Designing a nanobody against an AraC/XylS-type helix-turn-helix protein

A phenylalanine stands at the end of a helix in this target, just after a tyrosine and a leucine, and near a second helix that carries methionine, valine and glutamine side chains. The target is an HTH AraC/XylS-type domain-containing protein from Bacteroidota, possibly just one domain of it, and the binder is a nanobody. All structures here are computed, and every statement about binding is inferred from them rather than measured.

The target sequence is: MTNVIEETILPTILVSDIDNAKREGIYRMSDVQLMQKVYDYILDNLDKPLPTLKELSRIFGTNEYKLKYGFKYLFKTSIYQFYNIKRLKKAHLLIQQTTIQLKEIALMFGFTTYPNFSKAFKKLFGYSPNDIKRKL

The starting nanobody is: DVQLVESGGGLVQPGGSLRLSCAASESYFRDHIAAWYRQGPGEQRELVAVIAPTDVAFYADSVKGRFTISRDNAKNMVYLLMSNLRPEDTAVYYCNRLFSGPWGQGTQVTVSS

Folding the sequences together gives this model.
Amino acid sequence: MTNVIEETILPTILVSDIDNAKREGIYRMSDVQLMQKVYDYILDNLDKPLPTLKELSRIFGTNEYKLKYGFKYLFKTSIYQFYNIKRLKKAHLLIQQTTIQLKEIALMFGFTTYPNFSKAFKKLFGYSPNDIKRKL
Amino acid sequence: DVQLVESGGGLVQPGGSLRLSCAASESYFRDHIAAWYRQGPGEQRELVAVIAPTDVAFYADSVKGRFTISRDNAKNMVYLLMSNLRPEDTAVYYCNRLFSGPWGQGTQVTVSS
């Protein structure tokens, strides 16, 4: 194993990571804490329409830039993609574990039409909601 | 349920160093912000450091420049390297996802002359 370590690489990497975070609106620990609160809010409200970035910025006392770019920087996904993926995954679990009608499950997670639900579901999972073998 | 096991604490003199480790079951930290907290005697648990899935890290003002948080997603591990330790760093240290429970047992760090 080599003994050449940490001379010039670590300071450069640290500066680059901080500069990248600042460019995306993440300057300090309180910004990270705020984005985590947005993350948790979305998870607690998957059965409701996703607020707009303007509405979220008002609720959390922040700006749309930080919500759009800071959240994506920290979590590797946009707010909308996160919301959409998580509600489809919850719907998938509910289909597997219950006999609730598929149309009702779609409505529970805020899909206004079954075709839109089915299309989004298939795009994520590679099969339609009807393809899931239900336990009862 | 997740299991969180903190380790690496101990008794150390002022100016000393310790490396704390946090082992989690499964892929608990993948794609999540990980954090170290500490709780001194009679105090509330306070946030010490956070590290995002992108490896960007932020610190409480009281530990900036002395502590370094890091993560190893392949091993489901989070670390806290503590340098230049002071008596006021004496606390039980806990790891978790940011704003999450449940908590592990923690690991005691005691900095005493």

Numbering runs sequentially along each chain and follows no antibody scheme. At the start, the binder's CDR1 lies against the target's Val32, Tyr39 and Phe75. CDR2 reaches the target's stretches from Ile26 to Val32 and from Tyr73 to Lys76, while CDR3 rests on the helix around Gln33 and Gln36. Each variant makes one replacement in the baseline, the best design so far.

It seems that Ile33 to Arg, placed in CDR1 of the baseline, is highly unfavorable to predicted binding. The isoleucine packs against the target's Val32 and Phe75, whereas the arginine variant has no reliable pose. A long, charged side chain is probably hard to accommodate between these nonpolar groups. Ile33 stays.

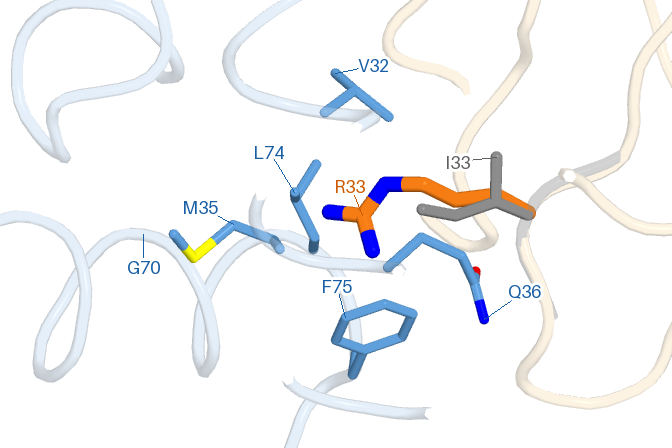
Ile33 to Arg, laid onto the earlier pose near the target's Val32, Gln36, Leu74 and Phe75, with the old side chain gray, the new one orange and target residues blue. Here and below, any dashes link polar atoms that lie close in one sampled model; the description keeps to bonds found in a majority of the models.

Also in CDR1, Asp31 to Glu leaves predicted binding essentially as it is. The aspartate only grazes the target's Tyr39 and Phe75. Glutamate does the same and also brushes the target's Lys86. Keeping the negative charge while adding a methylene appears to be tolerated, but the baseline retains Asp31.

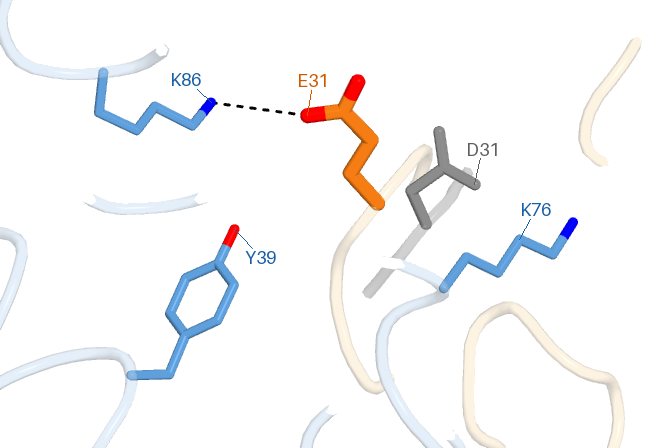
Asp31 to Glu, with the target's Tyr39, Lys76 and Lys86.

The Leu98 to Ile variant underperforms the baseline in predicted binding. This CDR3 leucine rests on the target's Val32, Gln33 and Gln36, and with isoleucine the placement of the binder becomes uncertain. The two residues have the same atoms, but isoleucine branches closer to the backbone, which may fit this helix face less well. Leu98 is kept.

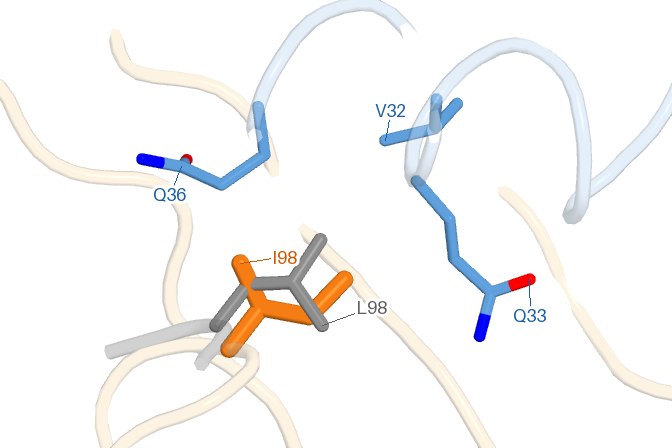
Leu98 to Ile, with the target's Val32, Gln33 and Gln36.

The binder bearing Pro53 to Ile, in CDR2, is expected to stick to the target far worse than the baseline. The proline makes only glancing contact with the target's Leu74 and Lys76, and the variant yields no dependable pose. So little contact hardly explains so large a loss. Proline restricts the backbone, so it may be holding the loop in shape, and it remains in place.

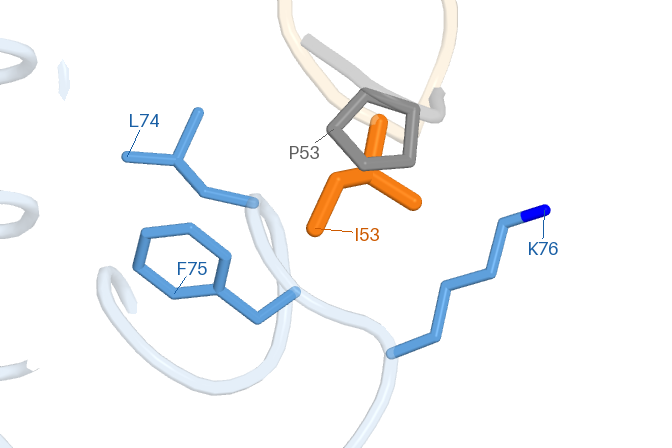
Pro53 to Ile, laid onto the earlier pose beside the target's Leu74, Phe75 and Lys76.

With Asp31 to Leu, the binder is predicted to grip the target worse. The light contacts of the aspartate with the target's Tyr39 and Phe75 give way to an uncertain pose. Leucine is of similar size but nonpolar, and since glutamate is tolerated, the missing charge is a plausible cause. The replacement is dropped.

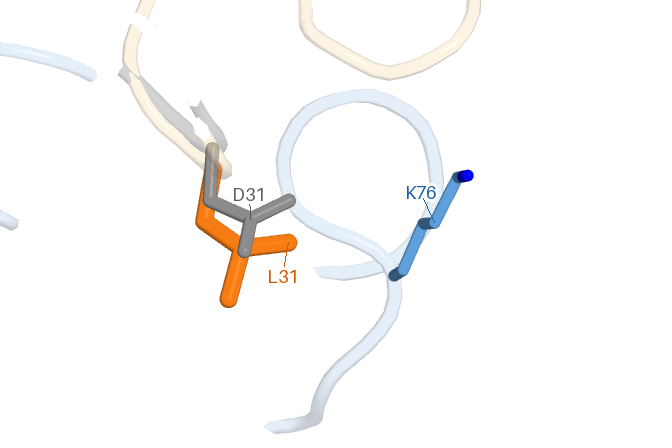
Asp31 to Leu, with the target's Lys76.

Placed in CDR2 of the baseline, Asp55 to Arg appears favorable to predicted binding. The aspartate lies just within reach of the target's Asp17, while the arginine makes no lasting contact. Next door, the binder's Thr54 gains a hydrogen bond to the backbone of the target's Leu74. Removing a like-charge encounter might let the loop settle, though that is only an inference. This variant becomes the baseline.

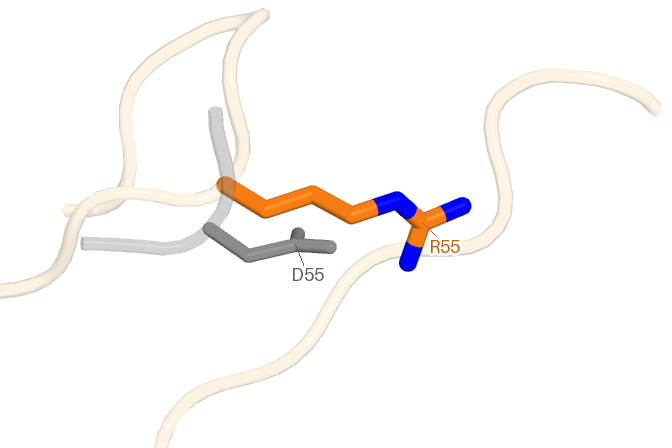
Asp55 to Arg, with no target residue close enough to be drawn.

Back in CDR1, Asp31 to Trp greatly weakens predicted binding. In the present baseline, the backbone of Asp31 forms a hydrogen bond with the target's Tyr39, and with tryptophan no trustworthy pose emerges. The replacement removes the charge, as leucine does, and adds a bulky ring system that may crowd this part of the site. Asp31 stays.

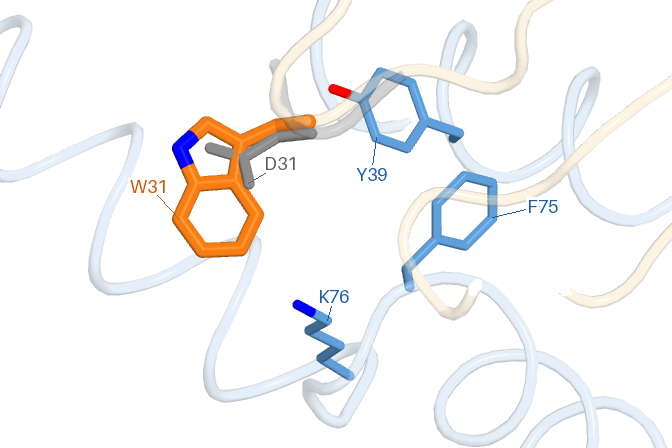
Asp31 to Trp, laid onto the earlier pose near the target's Tyr39, Phe75 and Lys76.

The Phe99 to His variant roughly matches the baseline in computed binding. Either ring at this CDR3 position lies against the target's Gln33, Gln36 and Lys37. The pose moves, however: the binder loses the hydrogen bonds from Asp31 to the target's Tyr39 and from Thr54 to Leu74, along with the packing of Pro53 on Phe75. Those losses do not show in the outcome. The baseline is unchanged.

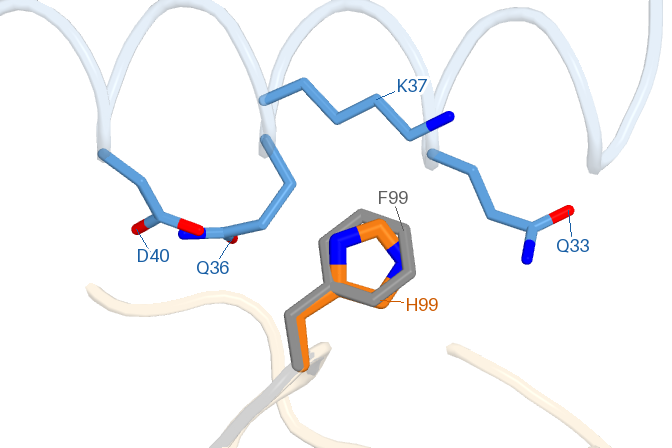
Phe99 to His, with the old binder laid onto the new pose by the target's Gln33, Gln36, Lys37 and Asp40.

The binder carrying Tyr59 to Asp, in CDR2, is predicted to hold the target less well than the baseline. Both side chains merely skim the target's Met29. The binder's Val50 gains packing on that methionine, but Thr54 loses its hydrogen bond to the backbone of the target's Leu74. The effect is probably indirect, perhaps through the support tyrosine gives CDR2. Tyr59 is retained.

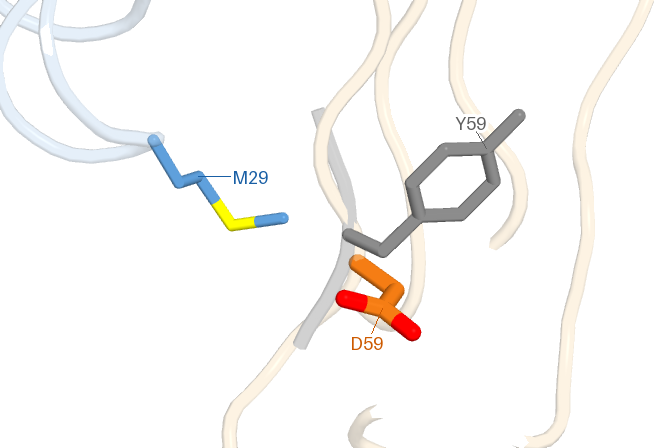
Tyr59 to Asp, with the target's Met29.

With Asp31 to Asn, the modelled grip on the target is weaker. The backbone hydrogen bond to the target's Tyr39 disappears, and the asparagine only brushes Phe75 and Lys76. In the shifted pose, the binder's Val50 gains packing on the target's Met29, and Val56 on Asp17 and Ala21. However, Pro53 leaves the target's Phe75, and Thr54 loses its hydrogen bonds to the Tyr73 and Leu74 backbone. Asparagine has nearly the shape of aspartate, so charge again seems to matter, and Asp31 stays.

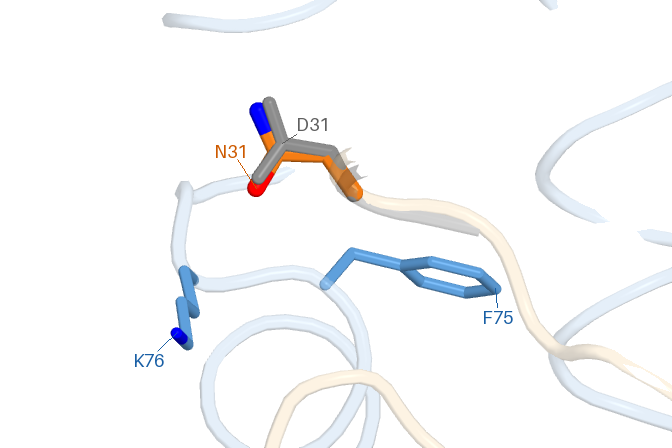
Asp31 to Asn, with the old binder laid onto the new pose by the target's Phe75 and Lys76.

It seems that Phe58 to Met, set into CDR2 of the baseline, favors predicted binding. Methionine keeps the contacts of the phenylalanine with the target's Ile26, Tyr27, Arg28, Met29 and Val32, and the binder's Val50 now packs on Met29 too. A flexible nonpolar chain may follow this junction of loop and helix more closely than a rigid ring. Met58 joins Arg55 in the new baseline.

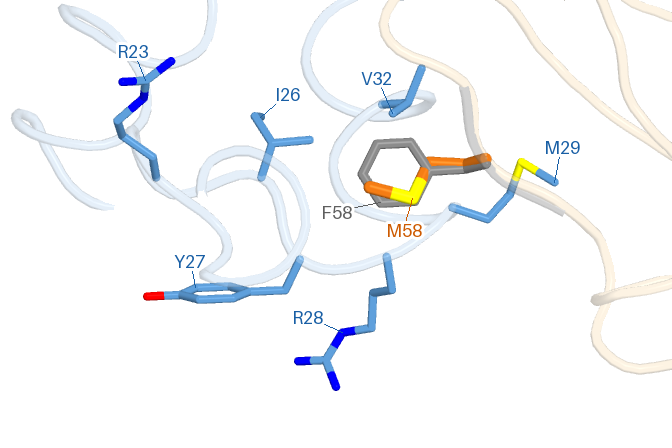
Phe58 to Met, with the target's Ile26, Tyr27, Arg28, Met29 and Val32.

In CDR1, Ile33 to Leu sharply weakens computed binding. Leucine still packs on the target's Val32, Gln36 and Phe75, but the backbone hydrogen bond from position 33 to Gln36 is lost. The pose shifts, bringing the binder's Thr54 onto the target's Phe75 and taking Met58 off Ile26. Taken with the arginine variant, this suggests that the position needs the shape of isoleucine as well as its nonpolar character. Ile33 is kept.

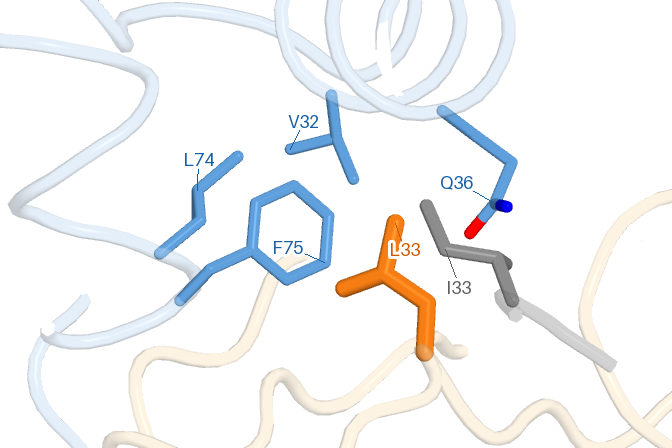
Ile33 to Leu, with the target's Val32, Gln36, Leu74 and Phe75.

The Phe99 to Arg variant outperforms the baseline in predicted binding. The packing of the ring on the target's Gln33, Gln36 and Lys37 is gone, and arginine finds no steady partner. The binder repositions, and its Leu98 gains packing on the target's Val32. That adjustment may help, although the contacts do not fully explain the gain. Arg99 is carried forward with Arg55 and Met58.

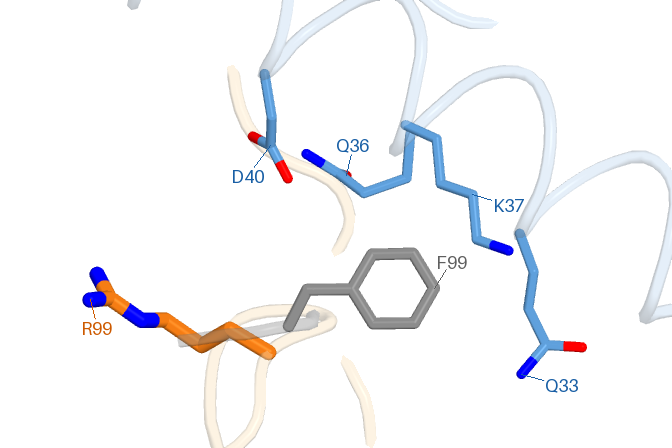
Phe99 to Arg, with the target's Gln33, Gln36, Lys37 and Asp40.

The binder bearing Arg99 to His is expected to stick about as well as the baseline. Histidine restores packing on the target's Gln33, Gln36 and Lys37, and as the pose shifts, the binder's Asp31 gains a hydrogen bond to the target's Tyr39. These additions bring no clear benefit. Histidine has now tied with both phenylalanine and arginine, in different baselines, so the preference here is not sharp. Arg99 stays.

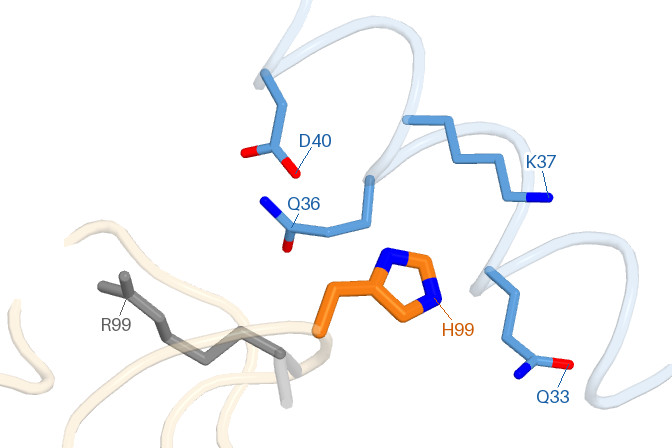
Arg99 to His, with the target's Gln33, Gln36, Lys37 and Asp40.

With Arg55 to Asp, which restores the starting residue, the predicted grip is about the same. Neither side chain touches the target consistently, though the pose moves and the binder's Ile33 loses its packing on the target's Val32. The earlier advantage of arginine therefore seems to depend on the surrounding sequence or pose, and charge repulsion cannot be a general explanation. The baseline keeps Arg55.

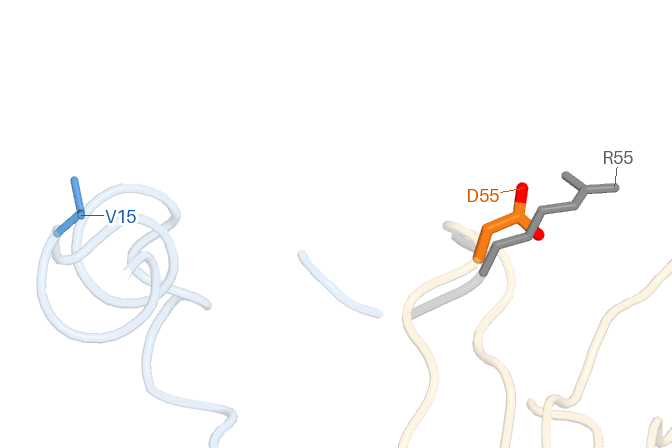
Arg55 to Asp, with the target's Val15.

Placed in CDR2 of the baseline, Val50 to Leu appears strongly unfavorable to predicted binding. Both residues pack on the target's Met29 and Val32, but the pose changes with leucine. The binder's Thr54 loses packing on the target's Tyr73, Val56 on Leu74, and Met58 on Ile26. The extra carbon probably acts as a wedge that lifts neighboring residues away. Val50 remains.

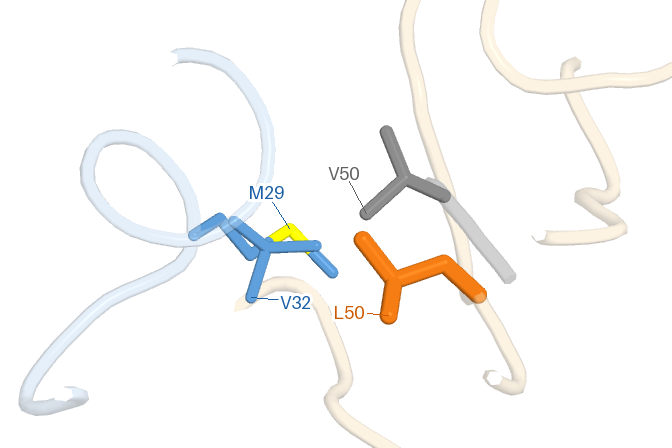
Val50 to Leu, with the target's Met29 and Val32.

Nearby in CDR2, Ala52 to Ser leaves modelled binding much as it is. Serine keeps the packing on the target's Leu74 and adds a hydrogen bond to its backbone, while a shift in pose costs the binder's Thr54 its packing on the target's Tyr73. The gain and loss may cancel, and Ala52 is kept.

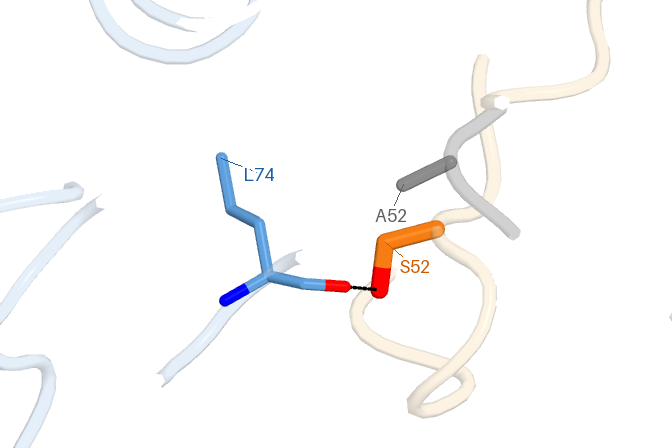
Ala52 to Ser, with the target's Leu74.

The best design overall carries Asp55 to Arg, Phe58 to Met and Phe99 to Arg. Its predicted binding is far better than that of the starting nanobody, although confidence in the modelled interface is only moderate.

Its sequence is: DVQLVESGGGLVQPGGSLRLSCAASESYFRDHIAAWYRQGPGEQRELVAVIAPTRVAMYADSVKGRFTISRDNAKNMVYLLMSNLRPEDTAVYYCNRLRSGPWGQGTQVTVSS

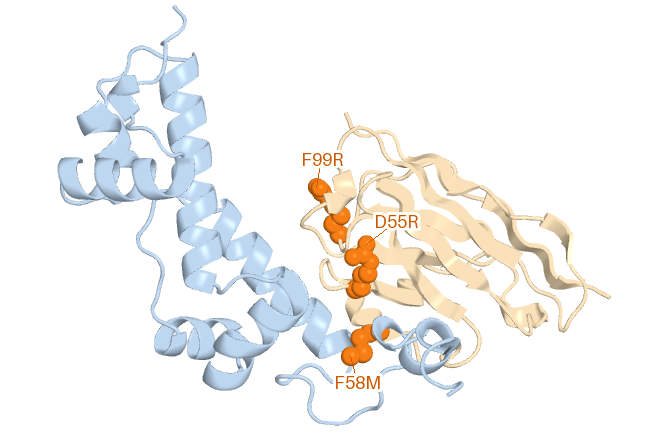
The final complex, with the target pale blue, the binder pale orange and the side chains that differ from the start shown as orange spheres.

Against this target, the predictions favor closely fitted nonpolar side chains around its Met29, Val32 and Phe75. On the binder, that means isoleucine at 33, valine at 50, leucine at 98, and a flexible methionine at 58 reaching the target's loop from Ile26 to Arg28. The framework's Leu47 and CDR1's His32 add packing on the target's Met29 and Tyr39, respectively, though neither is varied here.

The predictions also favor a CDR2 that lies along the target's Tyr73 to Lys76, with a small residue at 52, proline at 53, Thr54 hydrogen bonding to the target's backbone, and Tyr59 retained. Binder position 31 prefers an acidic side chain, and in the final model Asp31 forms a salt bridge with the target's Lys86. Positions 55 and 99 are more permissive, and their arginines make no steady contact. The changes to avoid, by these predictions, are removing the charge at 31, introducing one at 33, replacing the proline with isoleucine, and altering size or branching at 33, 50 or 98, however conservative the replacement looks.